The target was a GIY-YIG nuclease family protein from Spirochaetales, possibly a single domain of it.

Target sequence: MDYGISVQEKGEAVHYSIRWSPLELAERWSINAKVPAVAGVYEIYWMDDHNHLRMLSVGQTHYGGLRSEIRRLTDPELITDTKTKKTLEEQEIWFRYCPSHSPEIMADVVWYFKKTYFPENPGVEHSGRYRKIYMNESAPDKLIWVP

Starting antibody Fv, numbered sequentially along each chain: VH: EVQLVQSGPELKKPGASVKVSCKASGYSFKELILNWVRQAPGQGLEWMGWIRAYRNKPTYADDFKGRFVFSLDTSVSTAYLQISSLKAEDTAVYYCERIFNYYNWGQGTLVTVSS VL: DIQVTQSPSSLSASVGDRVTITCITSTDIYKVLNWYQQKPGKVPKLLISGASFLLPGVPSRFSGSGSGTDFTLTISSLQPEDVATYYCLQAYGKVYTFGQGTKVEIK

Modelled complex:
């Protein structure tokens, strides 16, 4: 099953279709075995006491790769921010990813999701190539969104 | 894909105990989150609580705190519902339901409590 | 605990009719509400999660809408195989709550 991002340009707009990996528990040993060492986009969540996923991080990695970046972002010993470190230590951490080799596609995708999860301060720019970005998501049929 | 297979029907007397099993076959037992749901004859669905396989952490609805205990055995990929001090009003079908990532139901276990 | 009021408790309609079932919650649950179908003698089945997301294999005549405290399940054109009891479930709170159910029958 291929995870990835496909592109359909329509005039000044782009339609991305992203096929995510399944959500998985962030266990240090299993990340090394399961996550490919390639460029891509990722989402890191923590699960609250009501079984709701809360966004902890969404981003891209180009040079370092998904395996190294997800490992780093989920290891509390590697995190200096006190609040994030406490969350990583105390909560169930889940992640998913999508390989991509295009910095421009990754920038557009991360920008789209940053606006979704952090609308007040997304903190990133899109590639500037399109006037409008549309996003269609898919995951294995077993994946259900929780707000 | 995960399948949930529950233990067979039980006929018990008041005051006895019963242990209903819910075996998860397939991938990633540790990633399972399970609801337990009760349905008395002719009645609606009643949420009893949930348990996360990761950290083995149960939560119970108020009406099910006490005599109802959720547990797990990771070695055989099985969740359990134990009901002690059975009462006639415990007569019901008991379901386990996988939630999160993928949704499906066990086939249900009828527990009948009769003198 | 978050209370859920489901209405109607039963309804009877003709094949082809539009059917609407409503759940109202005692507090804002955003979109964290599921809809289940239970056909006679069968185990329940999830139709809709997150107020509006149809699960794979669910016919497109089913739709869900709502946010906050008011939620609706709609069957656009009732079919004979839709005879069932329908339940909503709020899953926002620490403890979850089913609606009491709506029994749907054909006239």
């Amino acid at each position: 099953m291929d995870y990835g991002i496909s592109v359909q340009e329509k005039g000044e707009a782009v339609h991305y279709s992203i096929r995510w990996s399944p959500l998985e528990l962030a266990e240090r040993w299993s990340i090394n075995a399961k996550v490919p060492a390639v460029a891509g986009v990722y989402e890191i969540y923590w699960m609250d006491d009501h079984n709701h996923l809360r966004m902890l991080s969404v981003g891209q990695t180009h040079y370092g790769g998904l395996r190294s970046e997800i490992r780093r972002l989920t290891d509390p010993e590697l995190i200096t921010d006190t609040k994030t470190k406490k969350t990583l230590e105390e909560q169930e951490i889940w992640f998913r990813y999508c390989p991509s080799h295009s910095p421009e596609i990754m920038a557009d995708v991360v920008w789209y999701f940053k606006k979704t999860y952090f609308p007040e301060n997304p903190g990133v720019e899109h590639s500037g190539r399109y006037r409008k970005i549309y996003m269609n998501e898919s995951a294995p049929d077993k994946l259900i969104w929780v707000p | 894909e995960v399948q949930l297979v529950q233990s067979g029907p039980e006929l018990k007397k008041p005051g006895a105990s019963v242990k209903v099993s819910c075996k998860a076959s397939g991938y990633s037992f540790k990633e399972l989150i399970l609801n337990w749901v009760r349905q008395a004859p002719g009645q609606g669905l009643e949420w009893m609580g949930w348990i996360r396989a990761y950290r083995n952490k149960p939560t119970y609805a108020d009406d099910f705190k006490g005599r109802f205990v959720f547990s797990l055995d990771t070695s055989v990929s099985t969740a359990y519902l134990q009901i002690s001090s059975l009462k006639a009003e415990d007569t019901a079908v008991y379901y386990c339901e996988r939630i999160f990532n993928y949704y499906n139901w066990g086939q249900g276990t009828l527990v009948t409590v009769s003198s | 605990d978050i209370q859920v009021t489901q209405s109607p408790s039963s309804l009877s309609a003709s094949v082809g009719d539009r059917v609407t079932i409503t759940c109202i919650t005692s507090t804002d649950i955003y979109k964290v509400l599921n809809w289940y179908q239970q056909k006679p003698g069968k185990v329940p089945k999830l139709l809709i999660s997150g107020a509006s997301f149809l699960l794979p294999g669910v016919p497109s005549r089913f739709s869900g809408s709502g946010s906050g405290t008011d939620f609706t399940l709609t069957i656009s054109s009732l079919q004979p195989e839709d005879v069932a009891t329908y339940y909503c479930l709020q899953a926002y709170g620490k403890v979850y709550t089913f609606g009491q159910g709506t029994k749907v029958e054909i006239k």

All structures, and all verdicts on whether binding rose, fell or held steady, came from computation rather than measurement.

We began with light Val32Phe in CDR-L1, where valine only grazed target His52. The modelled interaction got stronger, and this design became the reference. Phenylalanine lay against target His52, Ile144, Trp145 and Val146, so its ring probably filled a largely hydrophobic space beyond valine's reach.

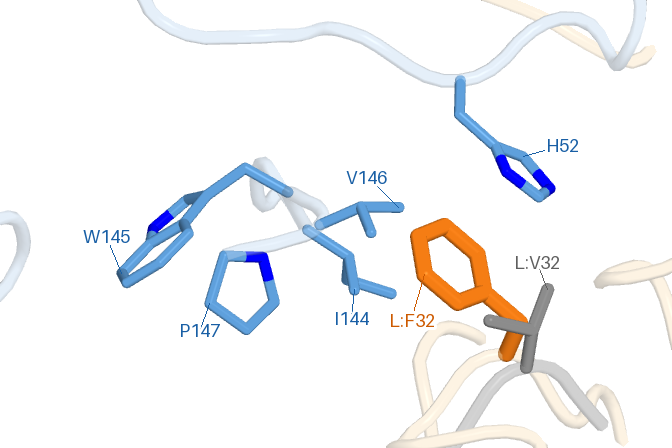
Light Val32Phe, old side chain in gray and new in orange, with target His52, Ile144, Trp145 and Val146 in blue. Here and below, any dashes link polar atoms that lie close in one sampled model; the text counts only contacts that most of the models share.

Next came heavy Asn101Gln + light Lys94Arg. The asparagine, in CDR-H3, hydrogen-bonded to the backbone of target Leu23; the lysine, in CDR-L3, rested on target His50. The pair outperformed the reference in silico, and both were carried forward. Arginine stayed on His50, while the longer glutamine kept the bond and added packing against target Pro22, Leu23 and Pro140. Heavy Tyr103 and light Ser49 gained hydrogen bonds to target Asp141, though light Phe32 left Trp145. This design alone could not apportion the credit.

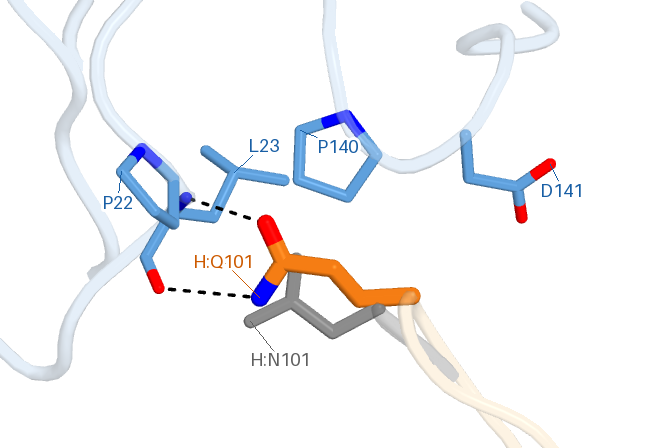
Heavy Asn101Gln with target Pro22, Leu23, Pro140 and Asp141.

Light Arg94Asn then shortened the side chain lying on target His50. It was expected to reduce affinity, so arginine stayed. Asparagine still met His50, but heavy Tyr102 and Tyr103 lost hold of target Pro140 and Asp141, suggesting a shift elsewhere in the interface.

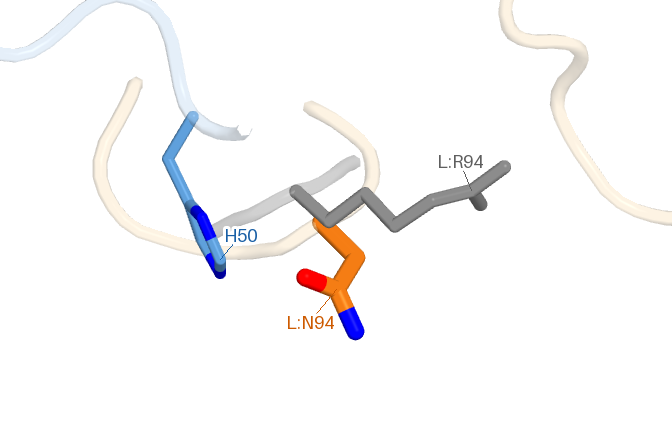
Light Arg94Asn with target His50.

The following design was heavy Phe100Tyr + light Phe53Leu. Heavy Phe100 sat among target Leu23, Met47, Leu53 and Trp94, and light Phe53, in CDR-L2, lay on target Asp141 and Lys142. The calculation disfavored the combination, and it was dropped. Tyrosine bonded to the backbone of target Asn51 and reached Leu143, but left Trp94. Leucine kept only Lys142, and the bonds from heavy Tyr103 and light Ser49 to Asp141 disappeared. Either replacement could have been responsible.

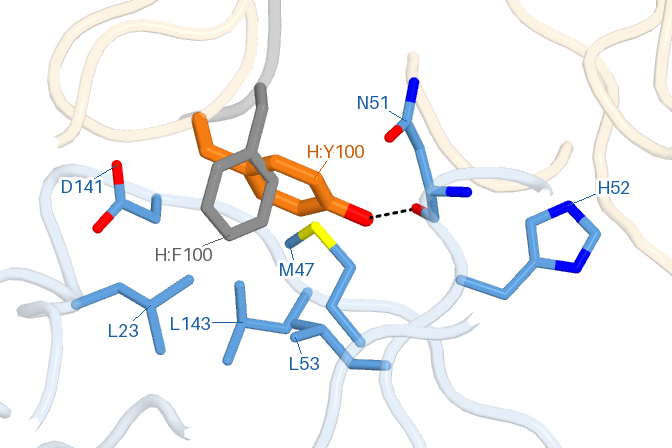
Heavy Phe100Tyr with target Leu23, Met47, Asn51, Leu53 and Leu143.

Light Arg94Ile put a branched hydrocarbon in place of the arginine resting on target His50. This design underperformed in silico and was set aside. Isoleucine touched His50 too, yet heavy CDR-H3 lost contacts with target Leu23, Pro140 and Asp141. Merely covering the histidine seemed insufficient.

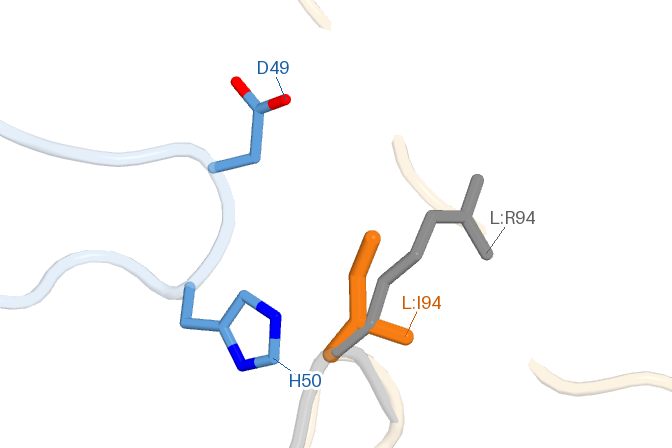
Light Arg94Ile with target Asp49 and His50.

In CDR-H3, heavy Ile99Gln replaced a residue that only brushed target Asn51. By the model, the antibody became far less likely to bind, and isoleucine was retained. Glutamine did hydrogen-bond to Asn51, but heavy Tyr103, light Ser49 and light Phe53 lost their contacts with target Asp141. Isoleucine may have been supporting the loop's shape.

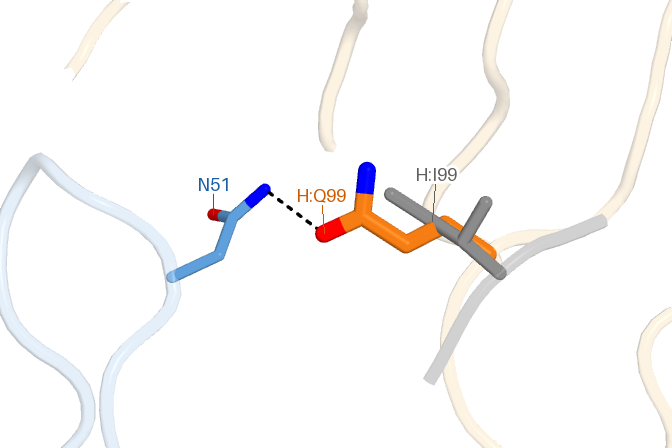
Heavy Ile99Gln with target Asn51.

Heavy Glu31Lys reversed a charge in CDR-H1. The glutamate had packed against target Leu25 and Trp94 and bonded to the Leu25 backbone, while sitting near the like-charged target Glu24. Predicted affinity was essentially unchanged, and the reference stood. Lysine formed a salt bridge with Glu24, but gave up Leu25 and approached target Lys34, apparently trading one repulsion for another.

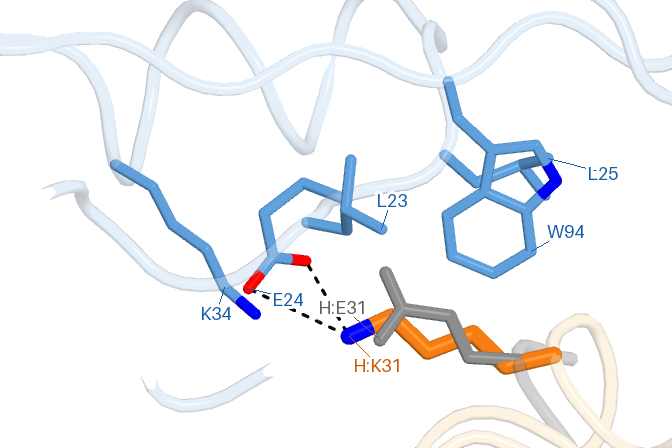
Heavy Glu31Lys with target Glu24, Leu25, Lys34 and Trp94.

With light Val95Pro, we came to a CDR-L3 residue that had no persistent contact with the target. The calculation favored it, making this the new reference. Proline made no lasting contact either, but heavy Trp50 gained packing on target Asp49, light Phe53 reached target Pro140, and light Tyr96 exchanged a bond to target Asn51 for one to the His50 backbone. Proline restricts backbone motion, so it plausibly steadied the loop.

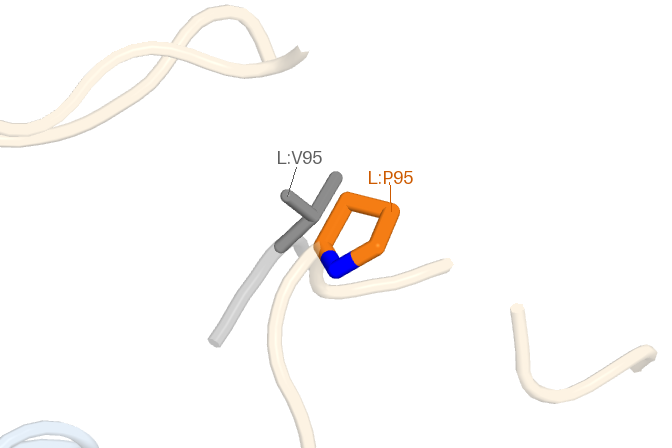
Light Val95Pro, with no target residue near enough to be drawn.

Then came light Ser52Asp + light Gly93Lys. The serine had no stable partner on the target, and the glycine scarcely met target His50. The modelled interaction held about level, and neither replacement was kept. Aspartate formed a salt bridge with target Lys142 and lysine leaned on His50, but these contacts may only have repaid the cost of stripping water from charged groups.

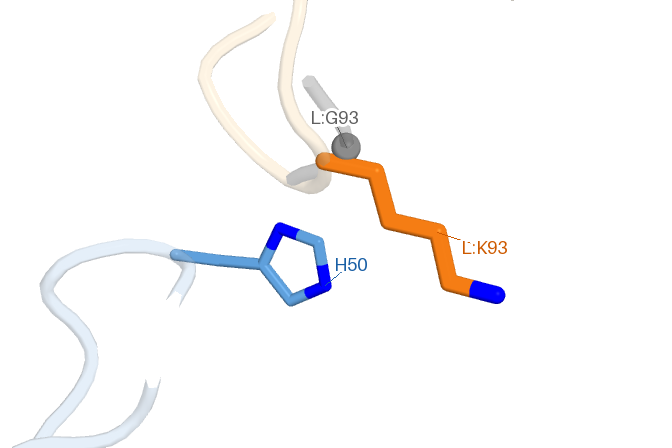
Light Gly93Lys with target His50.

Light Phe32Leu exchanged the ring lying on target His52, Ile144 and Val146 for an aliphatic side chain. The modelled interaction got weaker, so phenylalanine remained. Leucine reached the same residues, while heavy Gln101 slipped off target Pro22 and Pro140. Since valine had also trailed phenylalanine, the patch seemed to prefer a broad, flat ring.

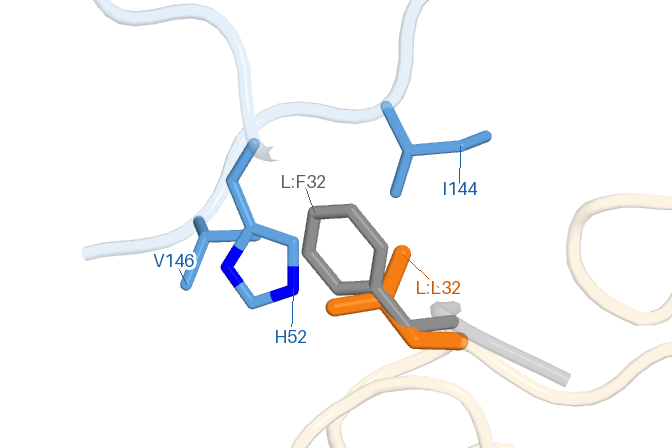
Light Phe32Leu with target His52, Ile144 and Val146.

Light Arg94Asn was tried again, now beside Pro95. In this reference, arginine packed on target His50, bonded to it through its own backbone, and also bonded to the backbone of target Asp49. The replacement was expected to reduce affinity and was not adopted. Asparagine lost those bonds and hardly reached His50. Together with the isoleucine result, this suggested a need for both length and hydrogen-bonding ability.

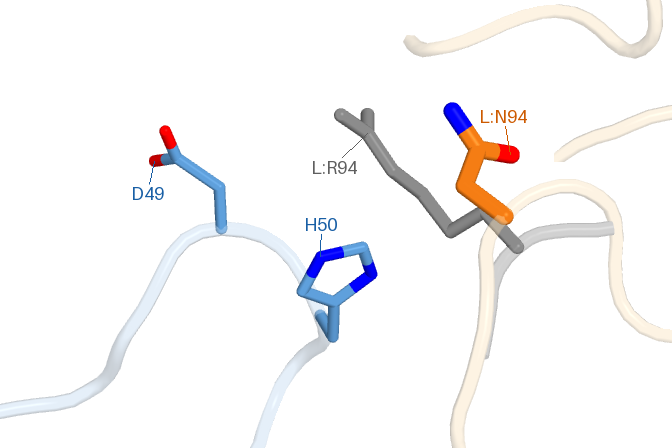
Light Arg94Asn with target Asp49 and His50.

In CDR-H2, heavy Tyr54Arg replaced a ring resting on target Leu25 and Glu92. The design underperformed in silico, leaving tyrosine in place. Arginine kept both partners and added a salt bridge to target Glu27, but heavy Glu31 lost its bond to Leu25, and heavy Gln101 its packing on target Pro22 and Leu23. The new charge pair apparently could not compensate.

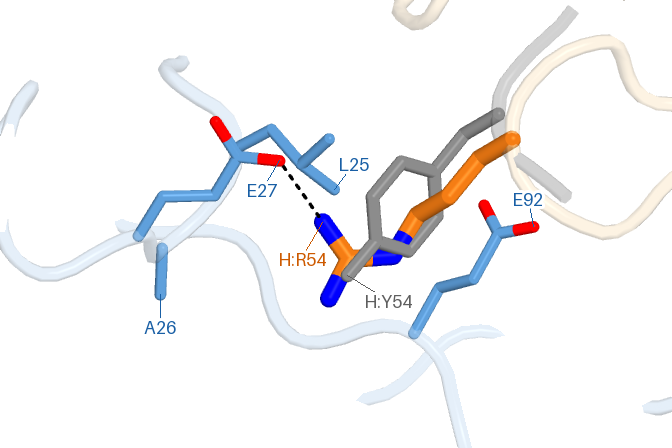
Heavy Tyr54Arg with target Leu25, Glu27 and Glu92.

Heavy Gln101Asn restored the starting residue where glutamine packed against target Pro22, Leu23 and Pro140 and bonded to the Leu23 backbone. The calculation strongly disfavored it, and glutamine stayed. Asparagine held on to Leu23 and made a backbone bond to target Asp141, but reached neither proline. This reversal isolated position 101, indicating that glutamine's extra methylene mattered, probably by spanning the two target loops.

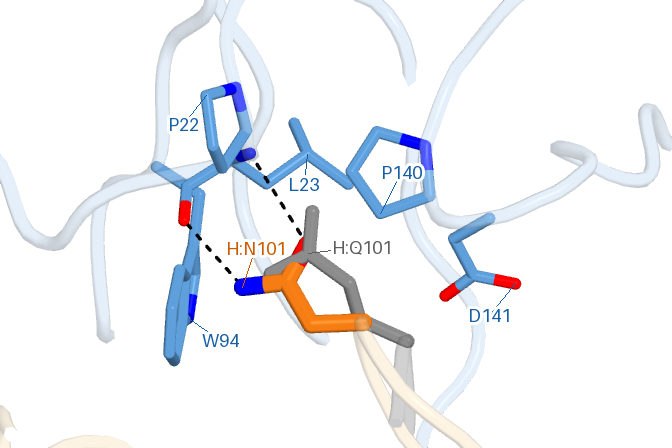
Heavy Gln101Asn with target Pro22, Leu23, Pro140 and Asp141.

Light Gly93Lys was then tested alone, at the glycine that just skimmed target His50. Expected affinity stayed much the same, as did the reference. Lysine packed on His50, while light Tyr92 lost packing on target His52 and light Phe53 on target Pro140, perhaps cancelling any gain.

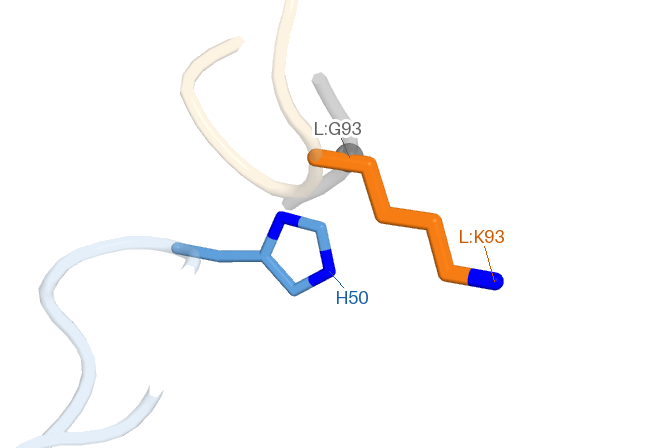
Light Gly93Lys with target His50.

Light Ala91Tyr enlarged a CDR-L3 residue whose backbone hydrogen-bonded to target His52. The design performed on a par with the reference in silico and was not carried forward. Tyrosine preserved that bond, which needs no particular side chain, but added no steady contact of its own, and light Tyr92 lost its backbone bond to His52.

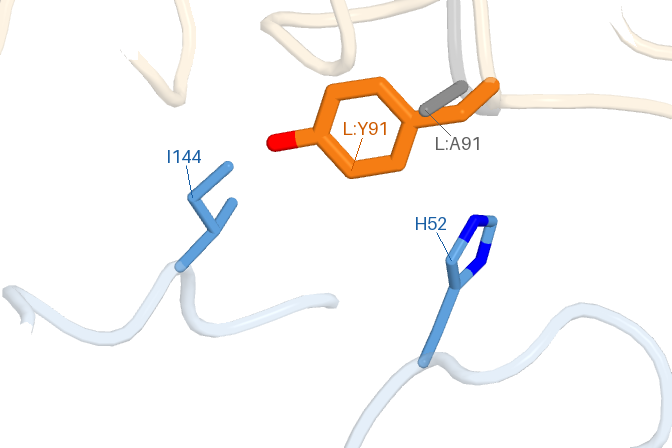
Light Ala91Tyr with target His52 and Ile144.

The best design overall was therefore heavy Asn101Gln + light Val32Phe + light Lys94Arg + light Val95Pro. It far outperformed the starting antibody in silico, with a confidently predicted interface.

Its sequence: VH: EVQLVQSGPELKKPGASVKVSCKASGYSFKELILNWVRQAPGQGLEWMGWIRAYRNKPTYADDFKGRFVFSLDTSVSTAYLQISSLKAEDTAVYYCERIFQYYNWGQGTLVTVSS VL: DIQVTQSPSSLSASVGDRVTITCITSTDIYKFLNWYQQKPGKVPKLLISGASFLLPGVPSRFSGSGSGTDFTLTISSLQPEDVATYYCLQAYGRPYTFGQGTKVEIK

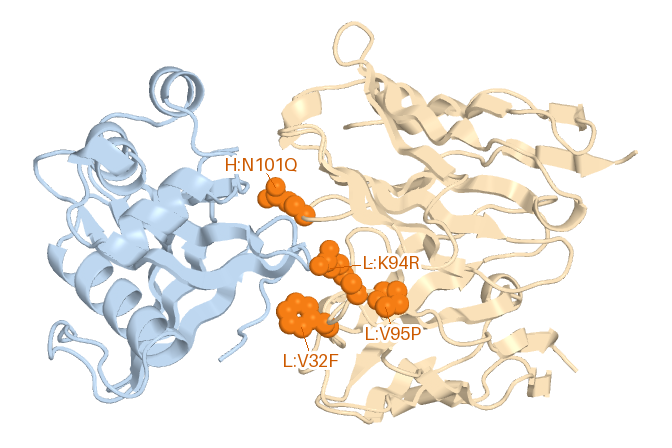
The final complex, target in pale blue and antibody in pale orange, with side chains that differ from the start as orange spheres.

So what did this target want from a binder? The predictions favored an aromatic ring at light 32 against target His52, Ile144 and Val146, and glutamine at heavy 101 between target Pro22, Leu23 and Pro140. Around target Asp49 and His50, they favored a long hydrogen-bond donor, arginine, at light 94, with proline beside it at 95.

The modelled interface also rested on heavy Phe100 in the target's hydrophobic patch of Leu23, Met47, Leu53 and Trp94, heavy Tyr54 on target Leu25, and heavy Arg52, never varied, paired with target Glu92. Heavy Tyr103 and light Ser49 supplied hydrogen bonds to target Asp141.

The calculations argued against smaller side chains at light 32, light 94 and heavy 101, and against swapping heavy Ile99 for polar glutamine. None of the designs that added a salt bridge improved predicted binding, so the model favored close packing and well-supported loops over extra charge pairs.